# Fitting a helical minibinder against the loops of a DUF4280 protein

The site on this bacterial DUF4280 domain-containing protein posed an awkward chemical problem. It consisted of loops rich in isoleucine, valine and proline, interspersed with acidic side chains. A 91-residue helical minibinder had to cover that uneven, greasy surface without stranding polar groups away from water. All structures and binding effects described here, however reasonable they look, were computed rather than measured.

Target sequence: MPEFLTTGCMLTCSFGVTPSAFVALELPGKPVIMGMTTATFTEIIPIDNVPPFGMCSSIANPEVASATAAAMGVLTPMPCVPVIAEPWDPPSESVSFEGMPLALVSSTCMCAWGGEIAVDVPAEFVATTET

Starting binder sequence: GRRRSRRMLIAYLLKRMAEYAAEHPNPKVRRMVERLLRRFRRALRIGGEDAEKEIILIINLFFQHALWYPEDAEGAAREARRRLRELERRI

Here is the predicted structure of the unmutated complex.
């Protein structure tokens, strides 16, 4: 089983319509697994690290709340713009890069609009199953 | 623990914000973000865990705005400034 979060891991959000592919920050000397760059647990920048999950259906999202109100209470999804205020948790207890623990495929983080963001398909499995 | 992890995230976000400013072509945006960074560091010294959590949110919303709408980086910086001012009144 792959253990670490890497570029190409497929992410899901519990209020997101589609998965997105995680992108790790490229830095010299950062660990690489099967050609895929690993992430430290701090890599939660929207768009750069965590691309949008298509549309968002969370009423806690102000855009969704506004669109739903304009539609007379009919839930109206709006484009996902992830807002992440906590690191990937739990991080690795044994592997770090420059003092920062790596994120794991078992790690999650929460979008401020209540969505749980988790790894659905590790990148190694995506790469190997397509051959 | 959790506070150590949060402080590590803050250090990362501040570094990324400084890099964003250093690479930004608009000198007004660079100056606005550099001022924000100094004020964030001040707020972190005096505000405790609640300031830490709020600053992470402010920086996340800044990146959301600035990266999604790159031509409105100044607007992103103004909103971050507004949110930071609100925090500063509470600490």
């Amino acid at each position: 089983m792959p253990e670490f979060l890497t570029t190409g891991c497929m992410l899901t959000c519990s209020f997101g319509v589609t998965p997105s592919a995680f992108v790790a920050l490229e830095l010299p000397g950062k660990p690489v697994i099967m050609g895929m760059t690993t992430a430290t647990f701090t890599e939660i920048i929207p768009i750069d690290n965590v691309p949008p999950f298509g549309m968002c259906s969370s009423i806690a999202n102000p855009e969704v709340a506004s669109a739903t109100a304009a539609a007379m209470g009919v839930l109206t999804p709006m484009p996902c713009v992830p807002v992440i205020a906590e690191p990937w948790d739990p991080p690795s207890e044994s592997v770090s890069f420059e003092g920062m623990p790596l994120a794991l495929v078992s790690s999650t983080c929460m979008c401020a609009w209540g969505g749980e963001i988790a790894v659905d398909v590790p990148a190694e499995f995506v790469a190997t199953t397509e051959t | 623990g959790r506070r150590r992890s949060r402080r590590m995230l803050i250090a990362y976000l501040l570094k990324r914000m400084a890099e964003y400013a250093a690479e930004h072509p608009n000198p007004k945006v660079r100056r606005m973000v550099e001022r924000l960074l100094r004020r964030f560091r001040r707020a972190l010294r005096i505000g405790g865990e609640d300031a830490e959590k709020e600053i992470i949110l402010i920086i996340n919303l800044f990146f959301q705005h600035a990266l999604w709408y790159p031509e409105d980086a100044e607007g992103a910086a103004r909103e971050a400034r507004r949110r930071l001012r609100e925090l500063e009144r509470r600490i």

In the starting model, the binder's first helix lay along target Phe41 to Ile45 and reached Asp48, Glu86 and Pro87. Its third helix covered target Ile45 to Ile47, Pro52, and the stretch from Val81 to Ala85. Each mutant was built on, and compared with, the best design up to that point, called the current lead. All swaps were in the binder.

## F40M and I56V

Binder Phe40, in the second helix, had no persistent contact with the target, while Ile56, in the third, rested on target Ala85. The pair of swaps was computed to be favorable, and this mutant became the current lead. Met40 still made no lasting contact and Val56 still touched Ala85, so the contacts did not explain the gain or show which swap supplied it.

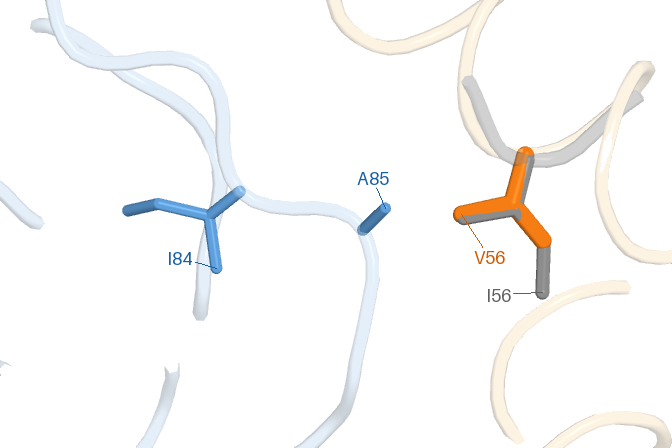
I56V beside target Ile84 and Ala85, with the old side chain gray, the new one orange and target residues blue. The close-ups each come from a single predicted structure, whose polar contacts are dashed; the text goes by what most predictions agree on, which may be fewer bonds.

## L61M and F63L

In the third helix, binder Leu61 lay against target Val83 and Phe63 against Ile45. Changing both was computed to be strongly unfavorable, and the mutant had no reliable placement on the target. A more flexible chain at 61 or a smaller one at 63 may have loosened the hydrophobic fit.

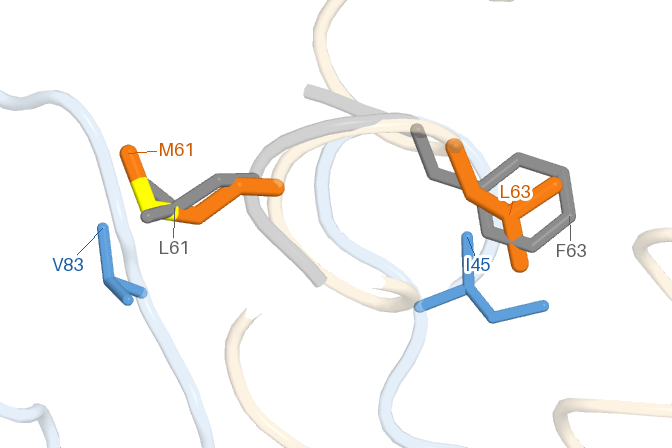
L61M and F63L, overlaid on the lead's pose, with target Ile45 and Val83.

## L9Q and V56W

Binder Leu9, in the first helix, nestled among target Thr42, Ile44 and Glu86, and Val56 met Ala85. This mutant was computed to be highly unfavorable, with no trustworthy bound structure. Glutamine may have put an amide where carbon was needed, or tryptophan may have crowded Ala85.

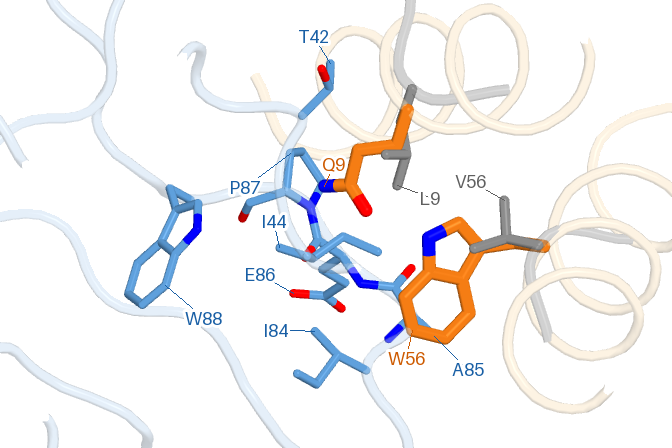
L9Q and V56W, overlaid on the lead's pose, with target Thr42, Ile44, Ala85 and Glu86.

## S5I and L9I

Binder Ser5 touched target Phe41, a helical turn from Leu9 and its partners Thr42, Ile44 and Glu86. Isoleucine at both positions was computed to be unfavorable by a wide margin, and the binding mode became uncertain. Isoleucine branches close to the backbone, so it may have fitted poorly at either position despite being hydrophobic.

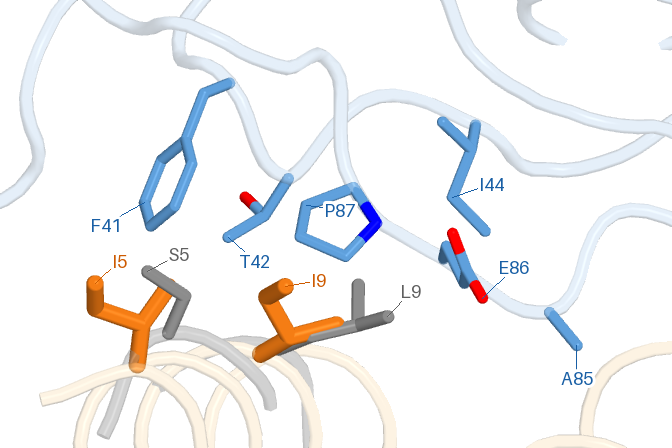
S5I and L9I, overlaid on the lead's pose, with target Phe41, Thr42, Ile44 and Glu86.

## F63L

Here the only swap was at binder Phe63, whose ring lay on target Ile45. It was computed to be strongly unfavorable, leaving no dependable model of the complex. In this background, leucine probably offered too little surface to replace the ring. That loss could have accounted for the earlier L61M and F63L result without implicating methionine.

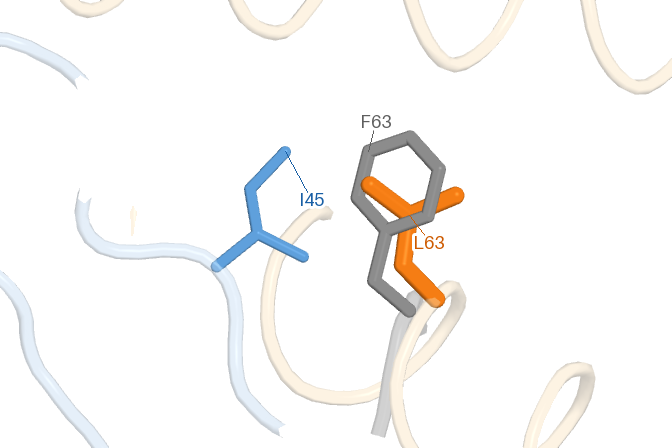
F63L beside target Ile45.

## Q64E and L67H

Farther along the third helix, binder Gln64 contacted target Pro46 and Val81, and Leu67 leaned on Asp48. The double swap was computed to be very unfavorable, and the mutant could not be placed with confidence. Glutamate would have brought a charge against nonpolar residues on an already acidic target, although histidine could also have disturbed the packing.

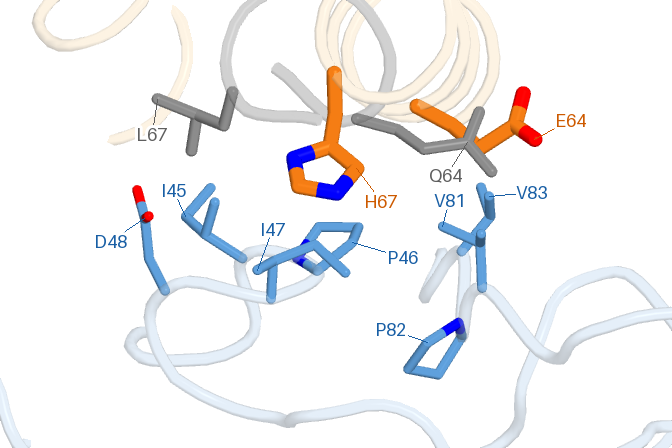
Q64E and L67H with target Pro46, Asp48 and Val81.

## R2W and R16N

Binder Arg2 only grazed target Glu86 and Asp89, whereas Arg16 lay across Leu25 and Ile45 and formed a salt bridge with Asp48. Replacing both was computed to be heavily unfavorable, and no convincing complex emerged. Arg16 seemed the greater loss, since asparagine has neither its charge nor its reach, but the swaps were not separated.

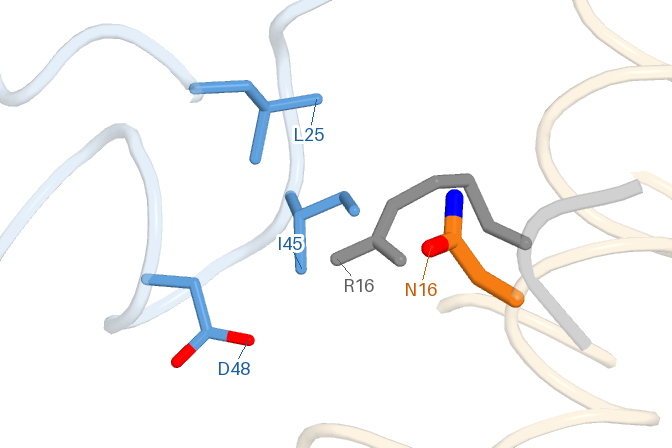
R16N with target Leu25, Ile45 and Asp48.

## W68V

Binder Trp68 spanned target Ile47 and Pro52 from the third helix. Valine was computed to be unfavorable there. It kept Ile47 but lost Pro52, while binder Arg6 picked up a salt bridge with target Glu86. The small side chain apparently could not cover what the indole had, and the new ion pair did not make up the difference.

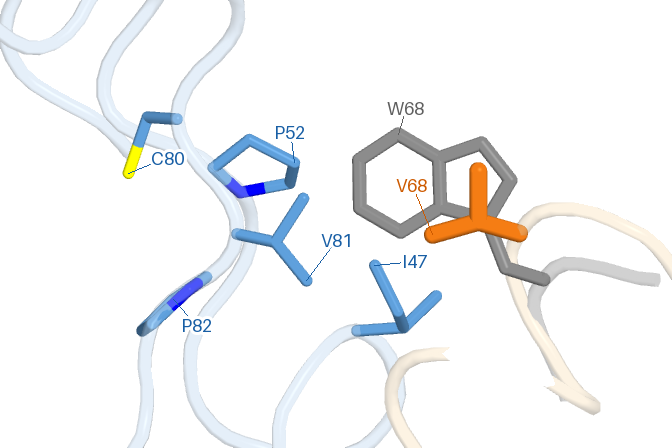
W68V with target Ile47 and Pro52.

## R16W and V56I

This mutant replaced binder Arg16, the partner of target Leu25, Ile45 and Asp48, and returned Val56, on Ala85, to isoleucine. The combination was computed to be sharply unfavorable, with no secure binding position. Because the starting design had accommodated Ile56, suspicion fell mainly on Trp16, which offered hydrophobic surface but no charge for Asp48.

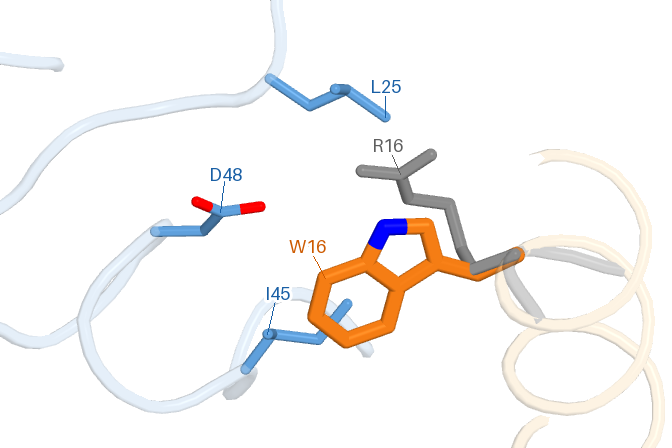
R16W, overlaid on the lead's pose, with target Leu25, Ile45 and Asp48.

## L67Q

Binder Leu67, which lay against target Asp48, was changed on its own. Glutamine was computed to be unfavorable, and the model no longer settled on a clear arrangement. Although the nearest partner was an acid, the neighboring Ile47 was greasy, and leucine probably suited that border better than an amide did.

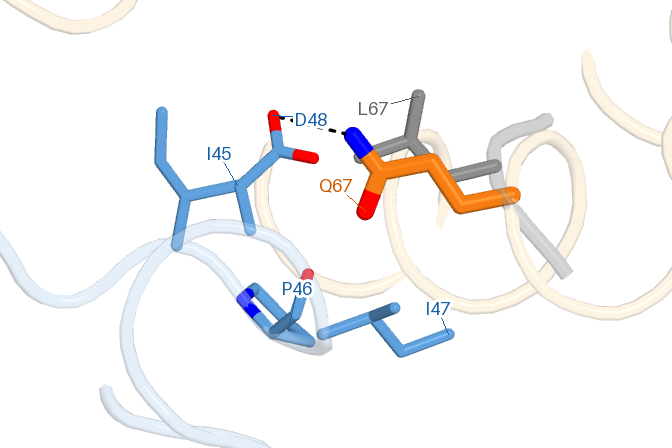
L67Q with target Ile47 and Asp48.

## N60Q

Binder Asn60, in the third helix, sat against target Pro46, Val83 and Ile84 and hydrogen-bonded to the Ile84 backbone. Lengthening it by one methylene was computed to be strongly favorable, and the mutant became the current lead.

Gln60 hydrogen-bonded to the backbones of both target Ile44 and Ile84. Asparagine's packing contacts disappeared, as did one between binder Met8 and target Met100. Loops often leave backbone groups unpaired, and the extra reach probably let the amide satisfy such groups on both stretches at once.

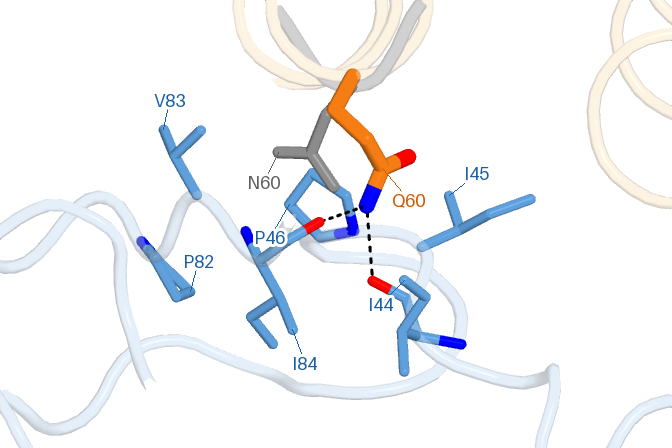
N60Q with target Ile44, Pro46, Val83 and Ile84.

## L57Y and F63L

In the new lead, binder Leu57 just brushed target Val83, and Phe63 covered Ile45 and Pro46. These swaps were computed to be very unfavorable, and the mutant lacked a credible docked structure. Gln60 was thus not enough to carry this pair. Loss of the ring at 63 may again have mattered, as may tyrosine's bulk at 57.

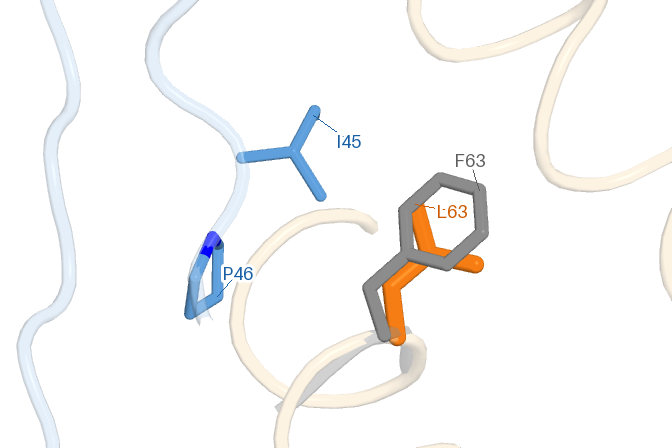
F63L with target Ile45 and Pro46.

## V56F and L61F

Binder Val56 and Leu61 rested on target Ala85 and Val83, respectively. Phenylalanine at both was computed to be unfavorable to a large degree, with the binder's position left unresolved. One or both rings may have been too large to let the helix lie close to this loop.

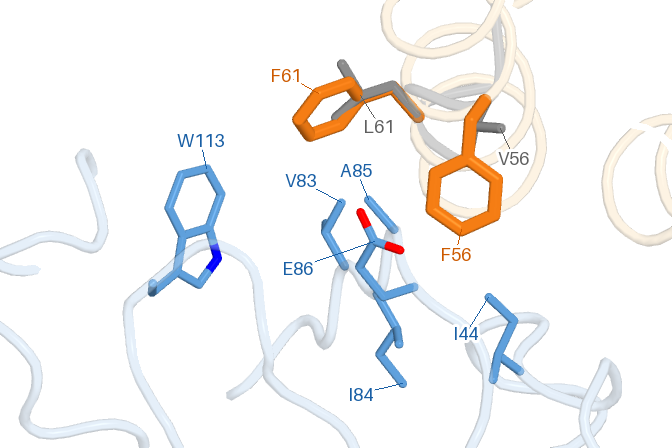
V56F and L61F, overlaid on the lead's pose, with target Val83 and Ala85.

## F63L and Q64F

Binder Phe63 lay on target Ile45 and Pro46, and its neighbor Gln64 touched Pro46, Val81 and Val83. Together, the swaps were computed to be highly favorable, and both passed into the current lead.

Leu63 retained only Ile45, while Phe64 spread across target Pro46, Ile47, Val81 and Pro82. Elsewhere, binder Arg6 paired with target Glu86, Leu9 reached Pro87 and Leu57 met Ala85. Binder Arg16 lost target Leu25, and Leu67 left Asp48.

Every earlier mutant carrying F63L had been computed to be unfavorable, so context evidently mattered. A ring at 64 plausibly suited the proline-rich patch and made the one at 63 dispensable. Q64F was never tested alone, however, so the credit belonged to the pair.

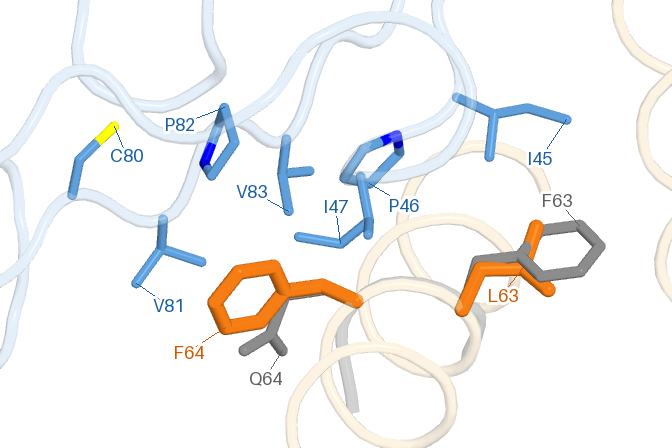
F63L and Q64F with target Ile45, Pro46, Ile47, Val81 and Pro82.

## Y12R and R16V

In the first helix, binder Tyr12 lay among target Leu25, Thr42, Glu43 and Ile45, while Arg16 touched Ile45 and paired with Asp48. This mutant was computed to be strongly unfavorable and gave no reliable complex. Removing a broad ring and a salt bridge together probably undermined that helix, and arginine at 12 did not compensate.

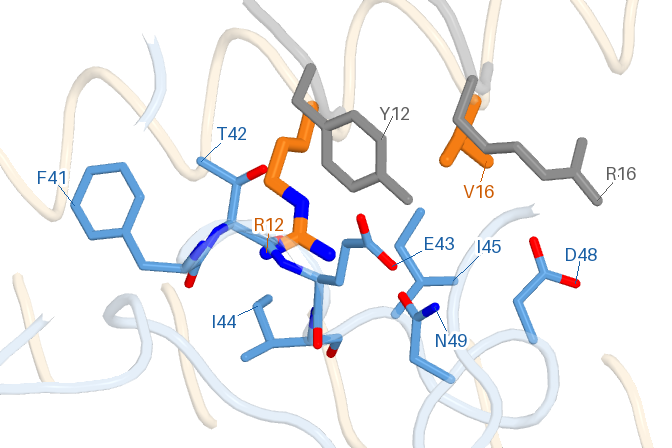
Y12R and R16V, overlaid on the lead's pose, with target Thr42, Glu43, Ile45 and Asp48.

## Y12F and V56R

One swap removed the hydroxyl from binder Tyr12, beside target Leu25, Thr42, Glu43 and Ile45, and the other replaced Val56 on Ala85. The result was computed to be deeply unfavorable, with an uncertain binding mode. A long, charged arginine against alanine looked the harsher change, but a role for the hydroxyl could not be excluded.

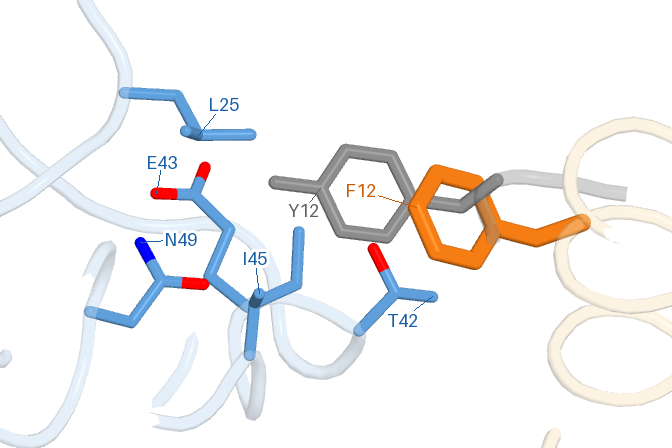
Y12F with target Leu25, Thr42, Glu43 and Ile45.

## Y12D and Q60N

This mutant changed binder Tyr12, with the same partners, and shortened Gln60, which linked the target backbone at Ile44 and Ile84. It was computed to be very unfavorable, and no well-defined complex remained. Asparagine presumably gave up the backbone bridge, while aspartate traded a ring for a negative charge near target Glu43.

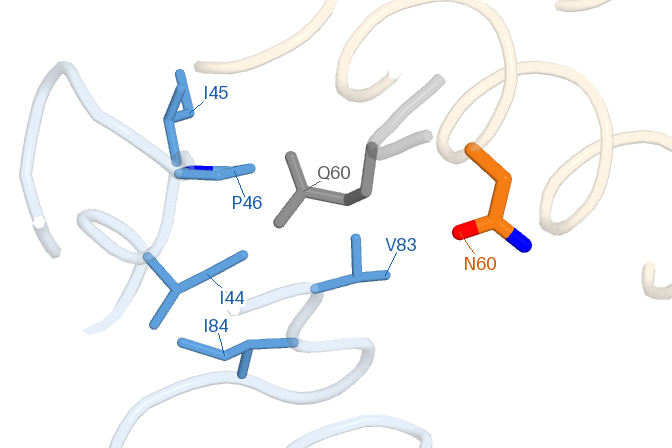
Y12D and Q60N, overlaid on the lead's pose, with target Ile44, Ile45 and Ile84.

## The resulting design

The best design carried F40M, I56V, N60Q, F63L and Q64F. It was computed to be far more favorable than the start, with a confidently predicted interface.

Final binder sequence: GRRRSRRMLIAYLLKRMAEYAAEHPNPKVRRMVERLLRRMRRALRIGGEDAEKEIVLIIQLFLFHALWYPEDAEGAAREARRRLRELERRI

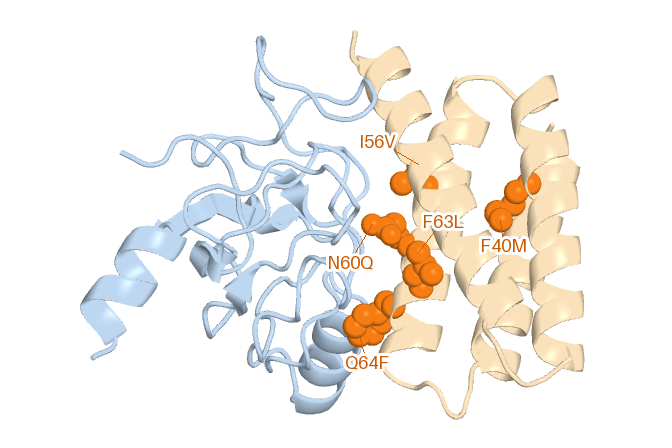
The whole final complex, with the target pale blue, the binder pale orange and side chains that differ from the start as orange spheres.

## What this target wants

The predictions favored hydrophobic coverage of the loops, secured by well-placed polar groups. On the binder's third helix, that meant glutamine at 60 to reach the target's Ile44 and Ile84 backbones, and phenylalanine at 64, paired with leucine at 63, over Ile45 to Ile47, Val81 and Pro82. Leucine at 67 and tryptophan at 68 completed the cover of target Ile47 and Pro52.

On the first helix, the models favored keeping Leu9 and Tyr12 against target Thr42 to Ile45, and Arg16 opposite Asp48. Modest aliphatic side chains at binder 56 and 61 appeared to suit target Ala85 and Val83. These preferences were less certain, since they came only from paired swaps.

The predictions argued against shrinking binder Trp68, making 67 polar, or giving up the ring at 63 without one at 64. More tentatively, they disfavored bulk at 56 and 61, acids at 12 and 64, and loss of the positive charge at 16.